# Designing a minibinder against ribosomal-protein-S18p-alanine acetyltransferase

The target was ribosomal-protein-S18p-alanine acetyltransferase from Bacillaceae.

Target sequence: MIEQEEKEEKYTFRFMTPEDIEDVVRVERDAFRVPWDPSVFMQELTLNQFAHYIVYEESGTIFGYCGMWVVMEEAQITNVGIHSSHRGQGHGERLMRYVLAFLRHLGVVKVSLEVRVSNEVAQRLYKKVGFLKGGIRKNYYADNQEDALVMWVELDDE

Starting binder sequence: VRPELLKAFKEIIRELEEKVKKNGSPKPEEYKRVVEIFARRLERAEKNPELANDPGFLERFYKQLEAFLEFLQ

All structures and binding outcomes here were computational predictions, and none came from an assay.

## 1. Binder position 64

The first candidate put isoleucine in place of Gln64, which had rested against the target's Phe50 and Met72 and hydrogen-bonded to the Met72 backbone. Predicted binding after this mutation was reduced, so the starting design remained the incumbent. No reliable bound structure emerged. Isoleucine's side chain cannot hydrogen-bond, which may explain the loss.

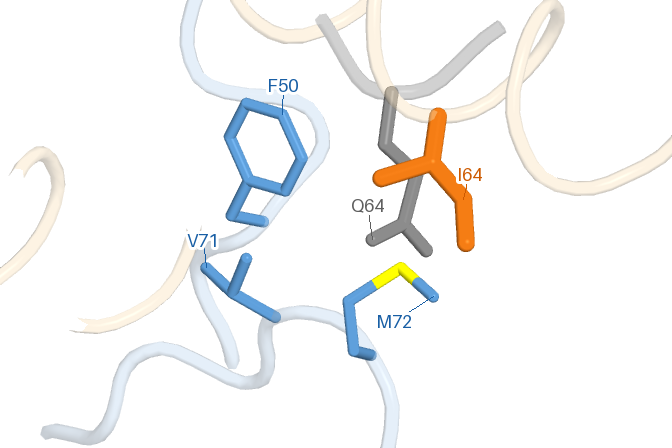
Isoleucine (orange) in place of Gln64 (gray), laid onto the earlier design's pose, with target Phe50, Val71 and Met72 (blue). Dashes in these pictures mark polar contacts in a single prediction; the discussion ignores those that don't recur across predictions.

## 2. Binder positions 60, 64 and 68

Asparagine went in place of Arg60, aspartate in place of Gln64 and isoleucine in place of Phe68. On the target, Arg60 had touched Met72 and formed a salt bridge with Glu73, Gln64 had engaged Phe50 and Met72, and Phe68 had met Phe50. Consider this trio, which was predicted to worsen binding. The binder could not be placed confidently. Smaller side chains might have fallen short of their partners, but no single mutation could be blamed.

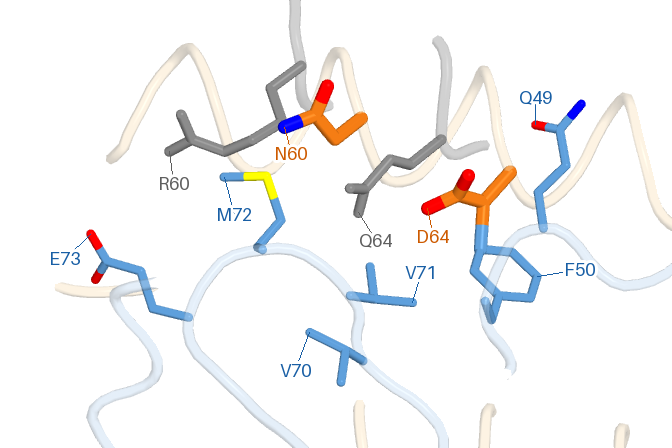
Asparagine in place of Arg60 and aspartate in place of Gln64, with target Phe50, Met72 and Glu73.

## 3. Binder position 41

Phenylalanine went in place of Arg41, which had lain against target Met72 and formed a salt bridge with Glu73. With this mutation, the binder's modelled hold was about unchanged, and the incumbent stayed. The ring touched target Met72 and Glu74, perhaps making up in packing for the lost charge pair.

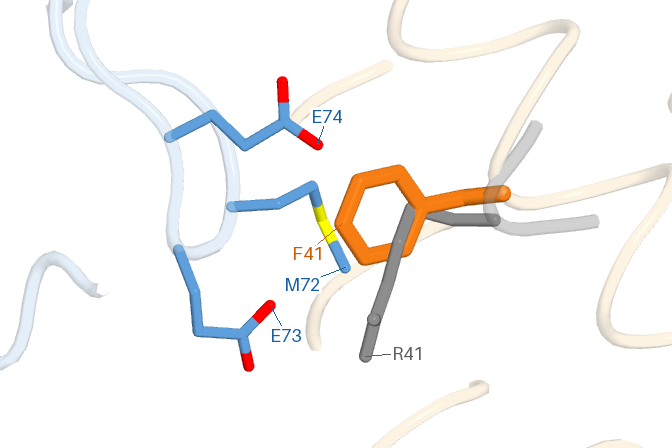
Phenylalanine in place of Arg41, with target Met72, Glu73 and Glu74.

## 4. Binder positions 40 and 60

Serine in place of Arg40 came with leucine in place of Arg60. The arginines had formed salt bridges with target Glu74 and Glu73, respectively. I'd call this pair a predicted loser for binding. It yielded no trustworthy complex, plausibly because it withdrew positive charge from an acidic stretch of the target.

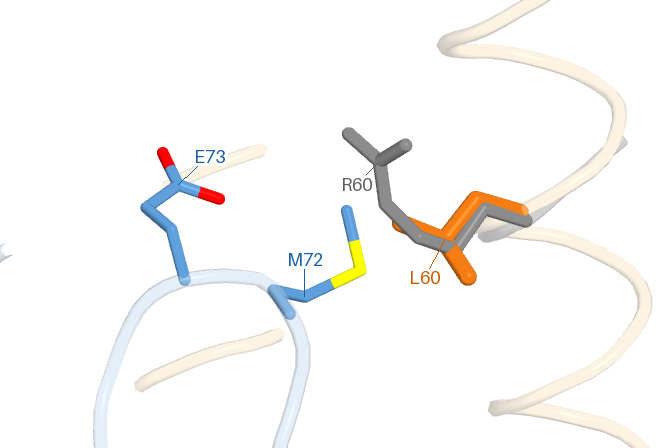
Leucine in place of Arg60, with target Met72 and Glu73.

## 5. Binder positions 33 and 37

This candidate had alanine in place of Arg33 and arginine in place of Ile37. Arg33 had hydrogen-bonded to target Gln76 and Tyr140 and paired with Glu114, while Ile37 had covered target Val71 and Glu74. The variant was a worse predicted binder than the incumbent, and its position on the target was uncertain. Removing the polar network or pushing a charge against the valine could each have been responsible.

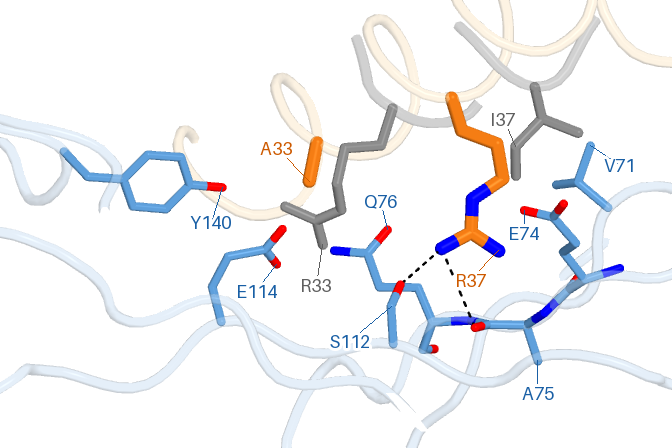
Alanine in place of Arg33 and arginine in place of Ile37, with target Val71, Glu74, Gln76, Glu114 and Tyr140.

## 6. Binder position 71

Asparagine went in place of Phe71, whose ring had touched target Gln43, Leu47 and Asn48. Computed binding after this mutation was essentially unchanged, and it was not kept. The asparagine hydrogen-bonded to target Asn48 and touched Phe50, while binder Glu70 gained a hydrogen bond to target Gln49. Polar contacts apparently served about as well as the ring.

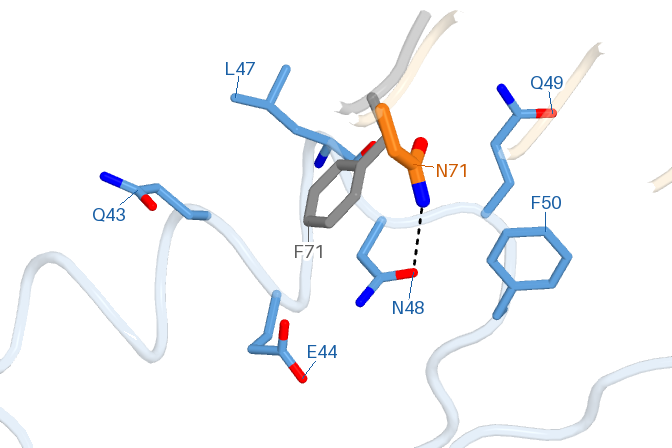
Asparagine in place of Phe71, with target Gln43, Leu47, Asn48 and Phe50.

## 7. Binder positions 30 and 34

Histidine went in place of Glu30 and alanine in place of Val34. Both old residues had touched target Trp69. Glu30 had also made a backbone hydrogen bond with target Gln76, and Val34 had met target Val71.

Consider this pair, which was predicted to improve binding and became the incumbent. His30 kept the hydrogen bond and lay against target Trp69, Gln76 and Thr78, whereas Ala34 only grazed Val71 and Gln76. The ring's broader packing may have helped, or the alanine may have relieved crowding; neither mutation was tested alone.

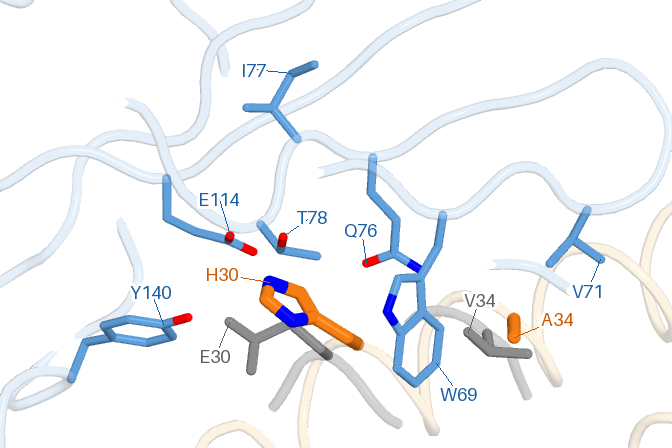
Histidine in place of Glu30 and alanine in place of Val34, with target Trp69, Val71, Gln76 and Thr78.

## 8. Binder position 38

Tyrosine went in place of Phe38, which had sat against target Val71 and Met72. With this mutation, the predicted hold loosened, and no dependable binding arrangement was found. The added hydroxyl may have lacked room or a partner on this nonpolar patch.

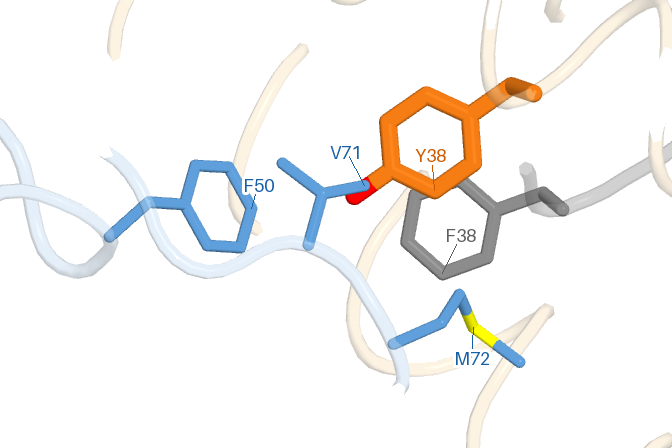
Tyrosine in place of Phe38, with target Phe50, Val71 and Met72.

## 9. Binder position 68

Isoleucine was tried alone in place of Phe68, which in the incumbent touched target Phe50 and Trp69. I'd call it a loser for predicted binding. Ile68 reached only Phe50, and binder Gln64 shifted from target Phe50 and Met72 toward Val70 and Val71. The larger, flat ring probably suited its aromatic neighbours better.

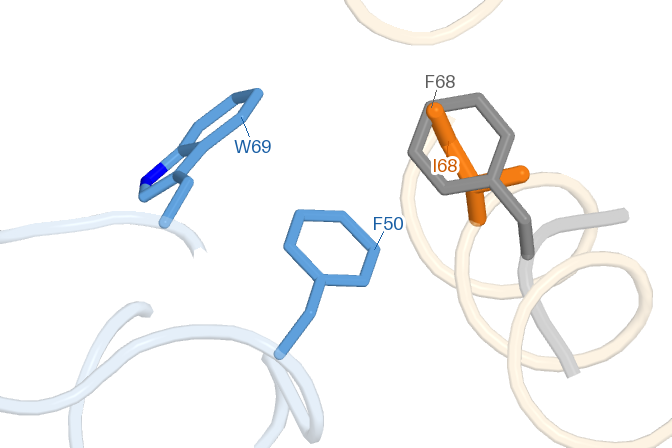
Isoleucine in place of Phe68, with target Phe50 and Trp69.

## 10. Binder position 29

Asparagine went in place of Glu29, which had leaned on target Tyr140. This variant was a better computed binder than the incumbent and replaced it. Asn29 touched the same tyrosine, so the contacts did not explain the gain. Shedding negative charge near target Glu114 was one possibility.

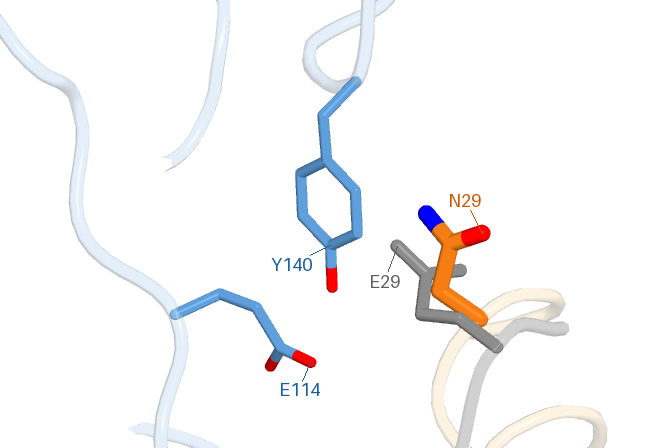
Asparagine in place of Glu29, with target Glu114 and Tyr140.

## 11. Binder positions 36 and 67

Arginine in place of Glu36 accompanied valine in place of Ala67. Glu36 had formed a salt bridge with target Arg137, and Ala67 had touched target Phe50. Predicted binding after these mutations was reduced. Arg36 found no lasting partner, while Val67 met target Gln49 and Phe50. The charge reversal was a likely cause, though the valine's extra bulk could not be excluded.

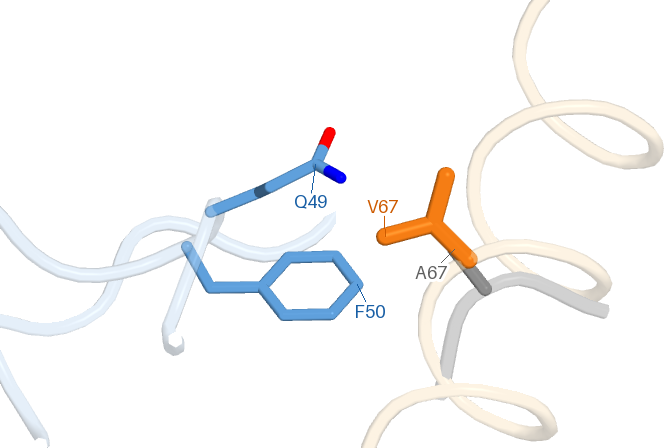
Valine in place of Ala67, with target Gln49 and Phe50.

## 12. Binder position 41

Tyrosine went in place of Arg41, which still touched target Met72 and paired with Glu73. Consider this mutation, which improved modelled binding and was carried forward. Like phenylalanine earlier, the ring lay against target Met72 and Glu74, but tyrosine also hydrogen-bonded to the backbone and side chain of Glu73. The hydroxyl probably made the difference, although the two rings were tested in different incumbents.

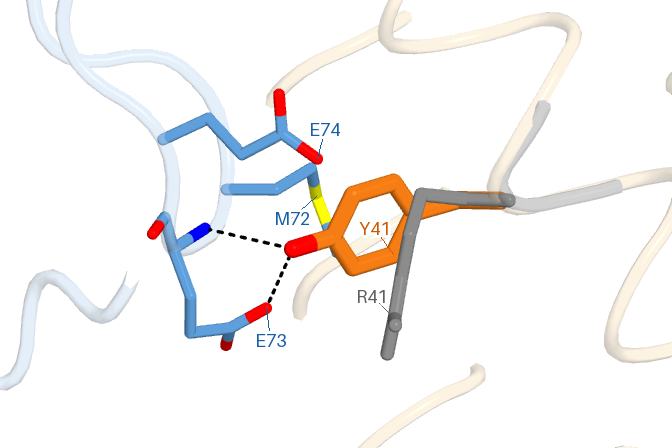
Tyrosine in place of Arg41, with target Met72, Glu73 and Glu74.

## 13. Binder position 38

Leucine went in place of Phe38, which at this stage contacted target Val71. With leucine, the computed hold loosened. Leu38 touched both Val71 and Met72 on the target, but binder Glu36 lost its salt bridge to target Arg137. Taken with the tyrosine result, this suggested that phenylalanine's shape mattered beyond its being hydrophobic.

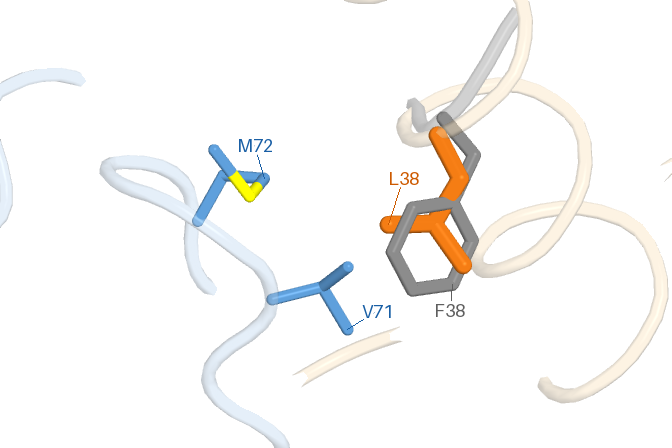
Leucine in place of Phe38, with target Val71 and Met72.

## 14. Binder position 64

Lysine went in place of Gln64, which touched target Phe50 and Met72 and bonded to the latter's backbone. I'd call lysine a predicted loser for binding. It retained the packing but lost the hydrogen bond, suggesting that reaching these residues was not enough.

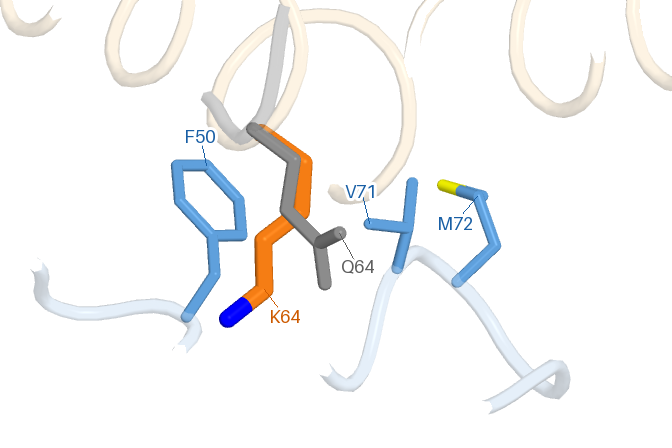
Lysine in place of Gln64, with target Phe50, Val71 and Met72.

## 15. Binder positions 29 and 64

Proline went in place of Asn29, the neighbour of target Tyr140, and asparagine in place of Gln64, the partner of target Phe50 and Met72. The variant was expected to bind worse than the incumbent. Pro29 still touched the tyrosine, and Asn64 kept the backbone hydrogen bond but no longer reached Phe50. Either the shorter side chain or proline's constraint on the helix might have been responsible.

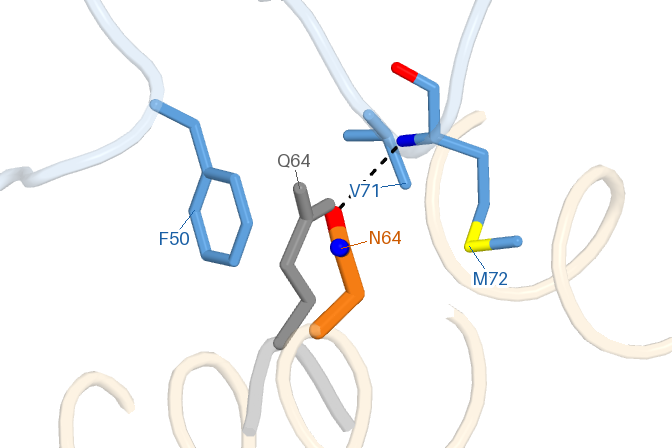
Asparagine in place of Gln64, with target Phe50, Val71 and Met72.

## 16. Binder positions 29 and 44

Glutamate returned in place of Asn29, beside target Tyr140, and valine went in place of Arg44, which had formed a salt bridge with target Glu74. Predicted binding after these mutations was greatly reduced. Glu29 still met the tyrosine, but Val44 made no persistent contact. Undoing the earlier gain at position 29 and losing the salt bridge probably both contributed.

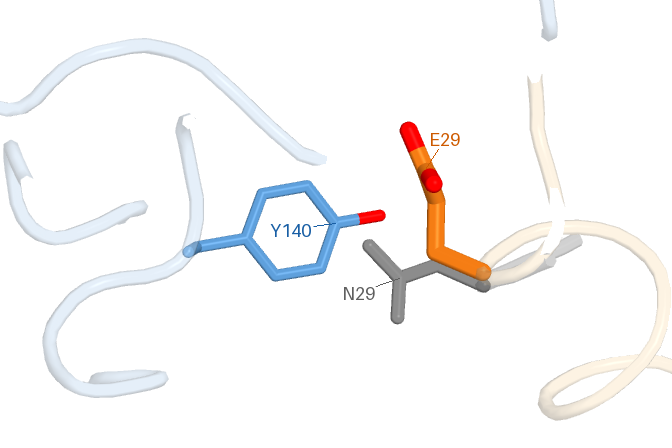
Glutamate in place of Asn29, with target Tyr140.

## 17. Binder positions 27, 64 and 71

This candidate had methionine in place of Lys27, glutamate in place of Gln64 and leucine in place of Phe71. On the target, Lys27 had touched Trp36 and Trp69 and paired with Glu44, Gln64 had engaged Phe50 and Met72, and Phe71 had met Leu47 and Asn48.

Consider this combination, which was predicted to improve binding and became the incumbent. Met27 gave up the salt bridge but kept the packing and added target Thr78. Glu64 preserved glutamine's contacts, including the backbone hydrogen bond, and Leu71 touched target Asn48 and Phe50. Binder Arg60 traded its salt bridge with target Glu73 for a hydrogen bond to the Met72 backbone, and binder Tyr41 lost its bond to the Glu73 side chain. Methionine may have suited the tryptophans, but the credit belonged to the set.

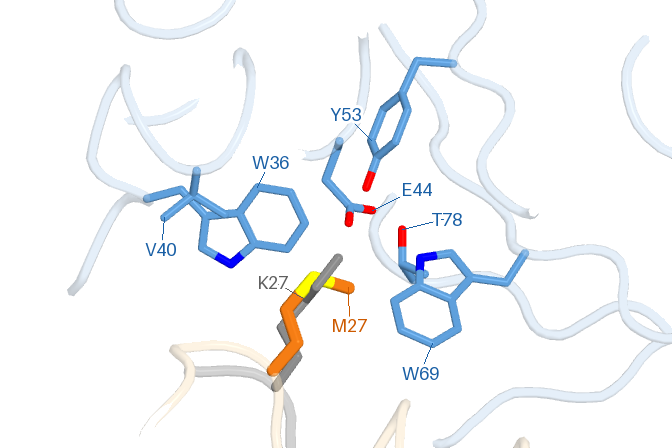
Methionine in place of Lys27, with target Trp36, Glu44, Trp69 and Thr78.

## 18. Binder position 30

Phenylalanine went in place of His30, which touched target Trp69, Gln76 and Thr78 and made a backbone hydrogen bond with Gln76. With this mutation, the modelled hold was about unchanged, and histidine stayed. Phe30 reproduced those contacts, and binder Asn29 gained a hydrogen bond to target Tyr140. A flat ring seemed sufficient without histidine's nitrogens.

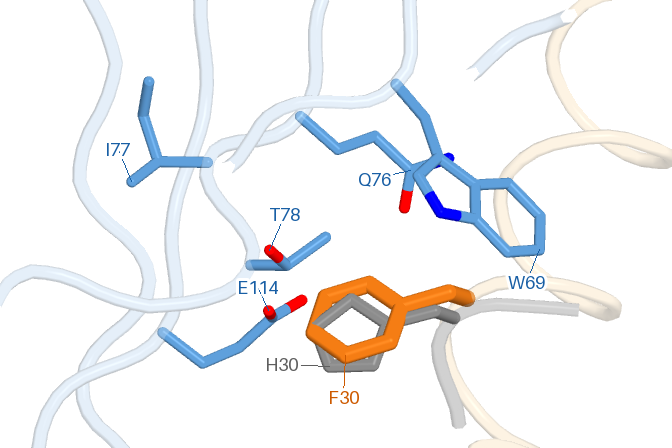
Phenylalanine in place of His30, with target Trp69, Gln76 and Thr78.

## 19. Binder position 27

Leucine went in place of Met27, which touched target Trp36, Glu44, Trp69 and Thr78. I'd call it neutral for predicted binding, and methionine stayed. Leu27 met only Trp36, so methionine's wider reach apparently added little.

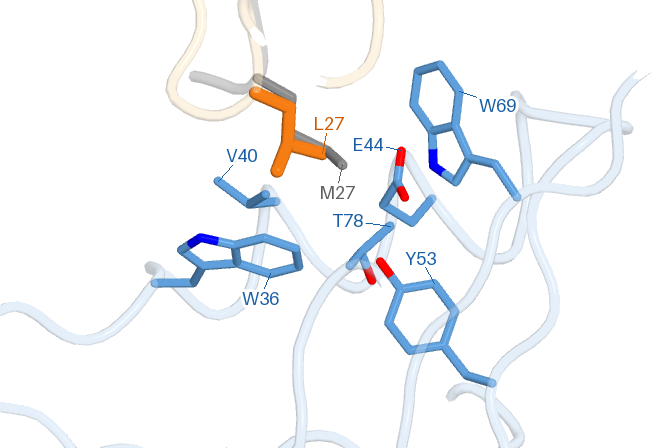
Leucine in place of Met27, with target Trp36, Glu44, Trp69 and Thr78.

## The best design and what the target wanted

Candidate 17 was the best overall, with a confidently modelled interface and far better predicted binding than the start. It carried the new residues Met27, Asn29, His30, Ala34, Tyr41, Glu64 and Leu71.

Final binder sequence: VRPELLKAFKEIIRELEEKVKKNGSPMPNHYKRAVEIFARYLERAEKNPELANDPGFLERFYKELEAFLELLQ

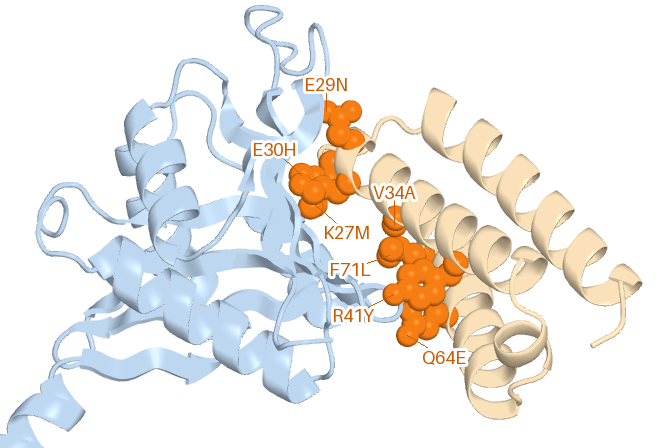
The final complex, with the target pale blue, the binder pale orange and side chains that differ from the start as orange spheres.

The predictions favored nonpolar packing around the target's Phe50, Trp69, Val71 and Met72. Binder positions 38 and 68 did best with phenylalanine. Position 30 accepted either ring tried, alongside alanine at 34, and position 29 preferred asparagine to glutamate. Position 41 favored a ring that could also hydrogen-bond to target Glu73. Position 64 did best with glutamine or glutamate, which both reached target Phe50 and bonded to the Met72 backbone. Positions 27 and 71 were more tolerant.

On evidence from combined mutations, the predictions also favored keeping binder Ile37 and Arg60 and the charge pairs: binder Arg33 with target Glu114, binder Glu36 with target Arg137, and binder Arg40 and Arg44 with target Glu74. They disfavored breaking those pairs, and putting tyrosine or leucine at 38, isoleucine at 68, or isoleucine or lysine at 64.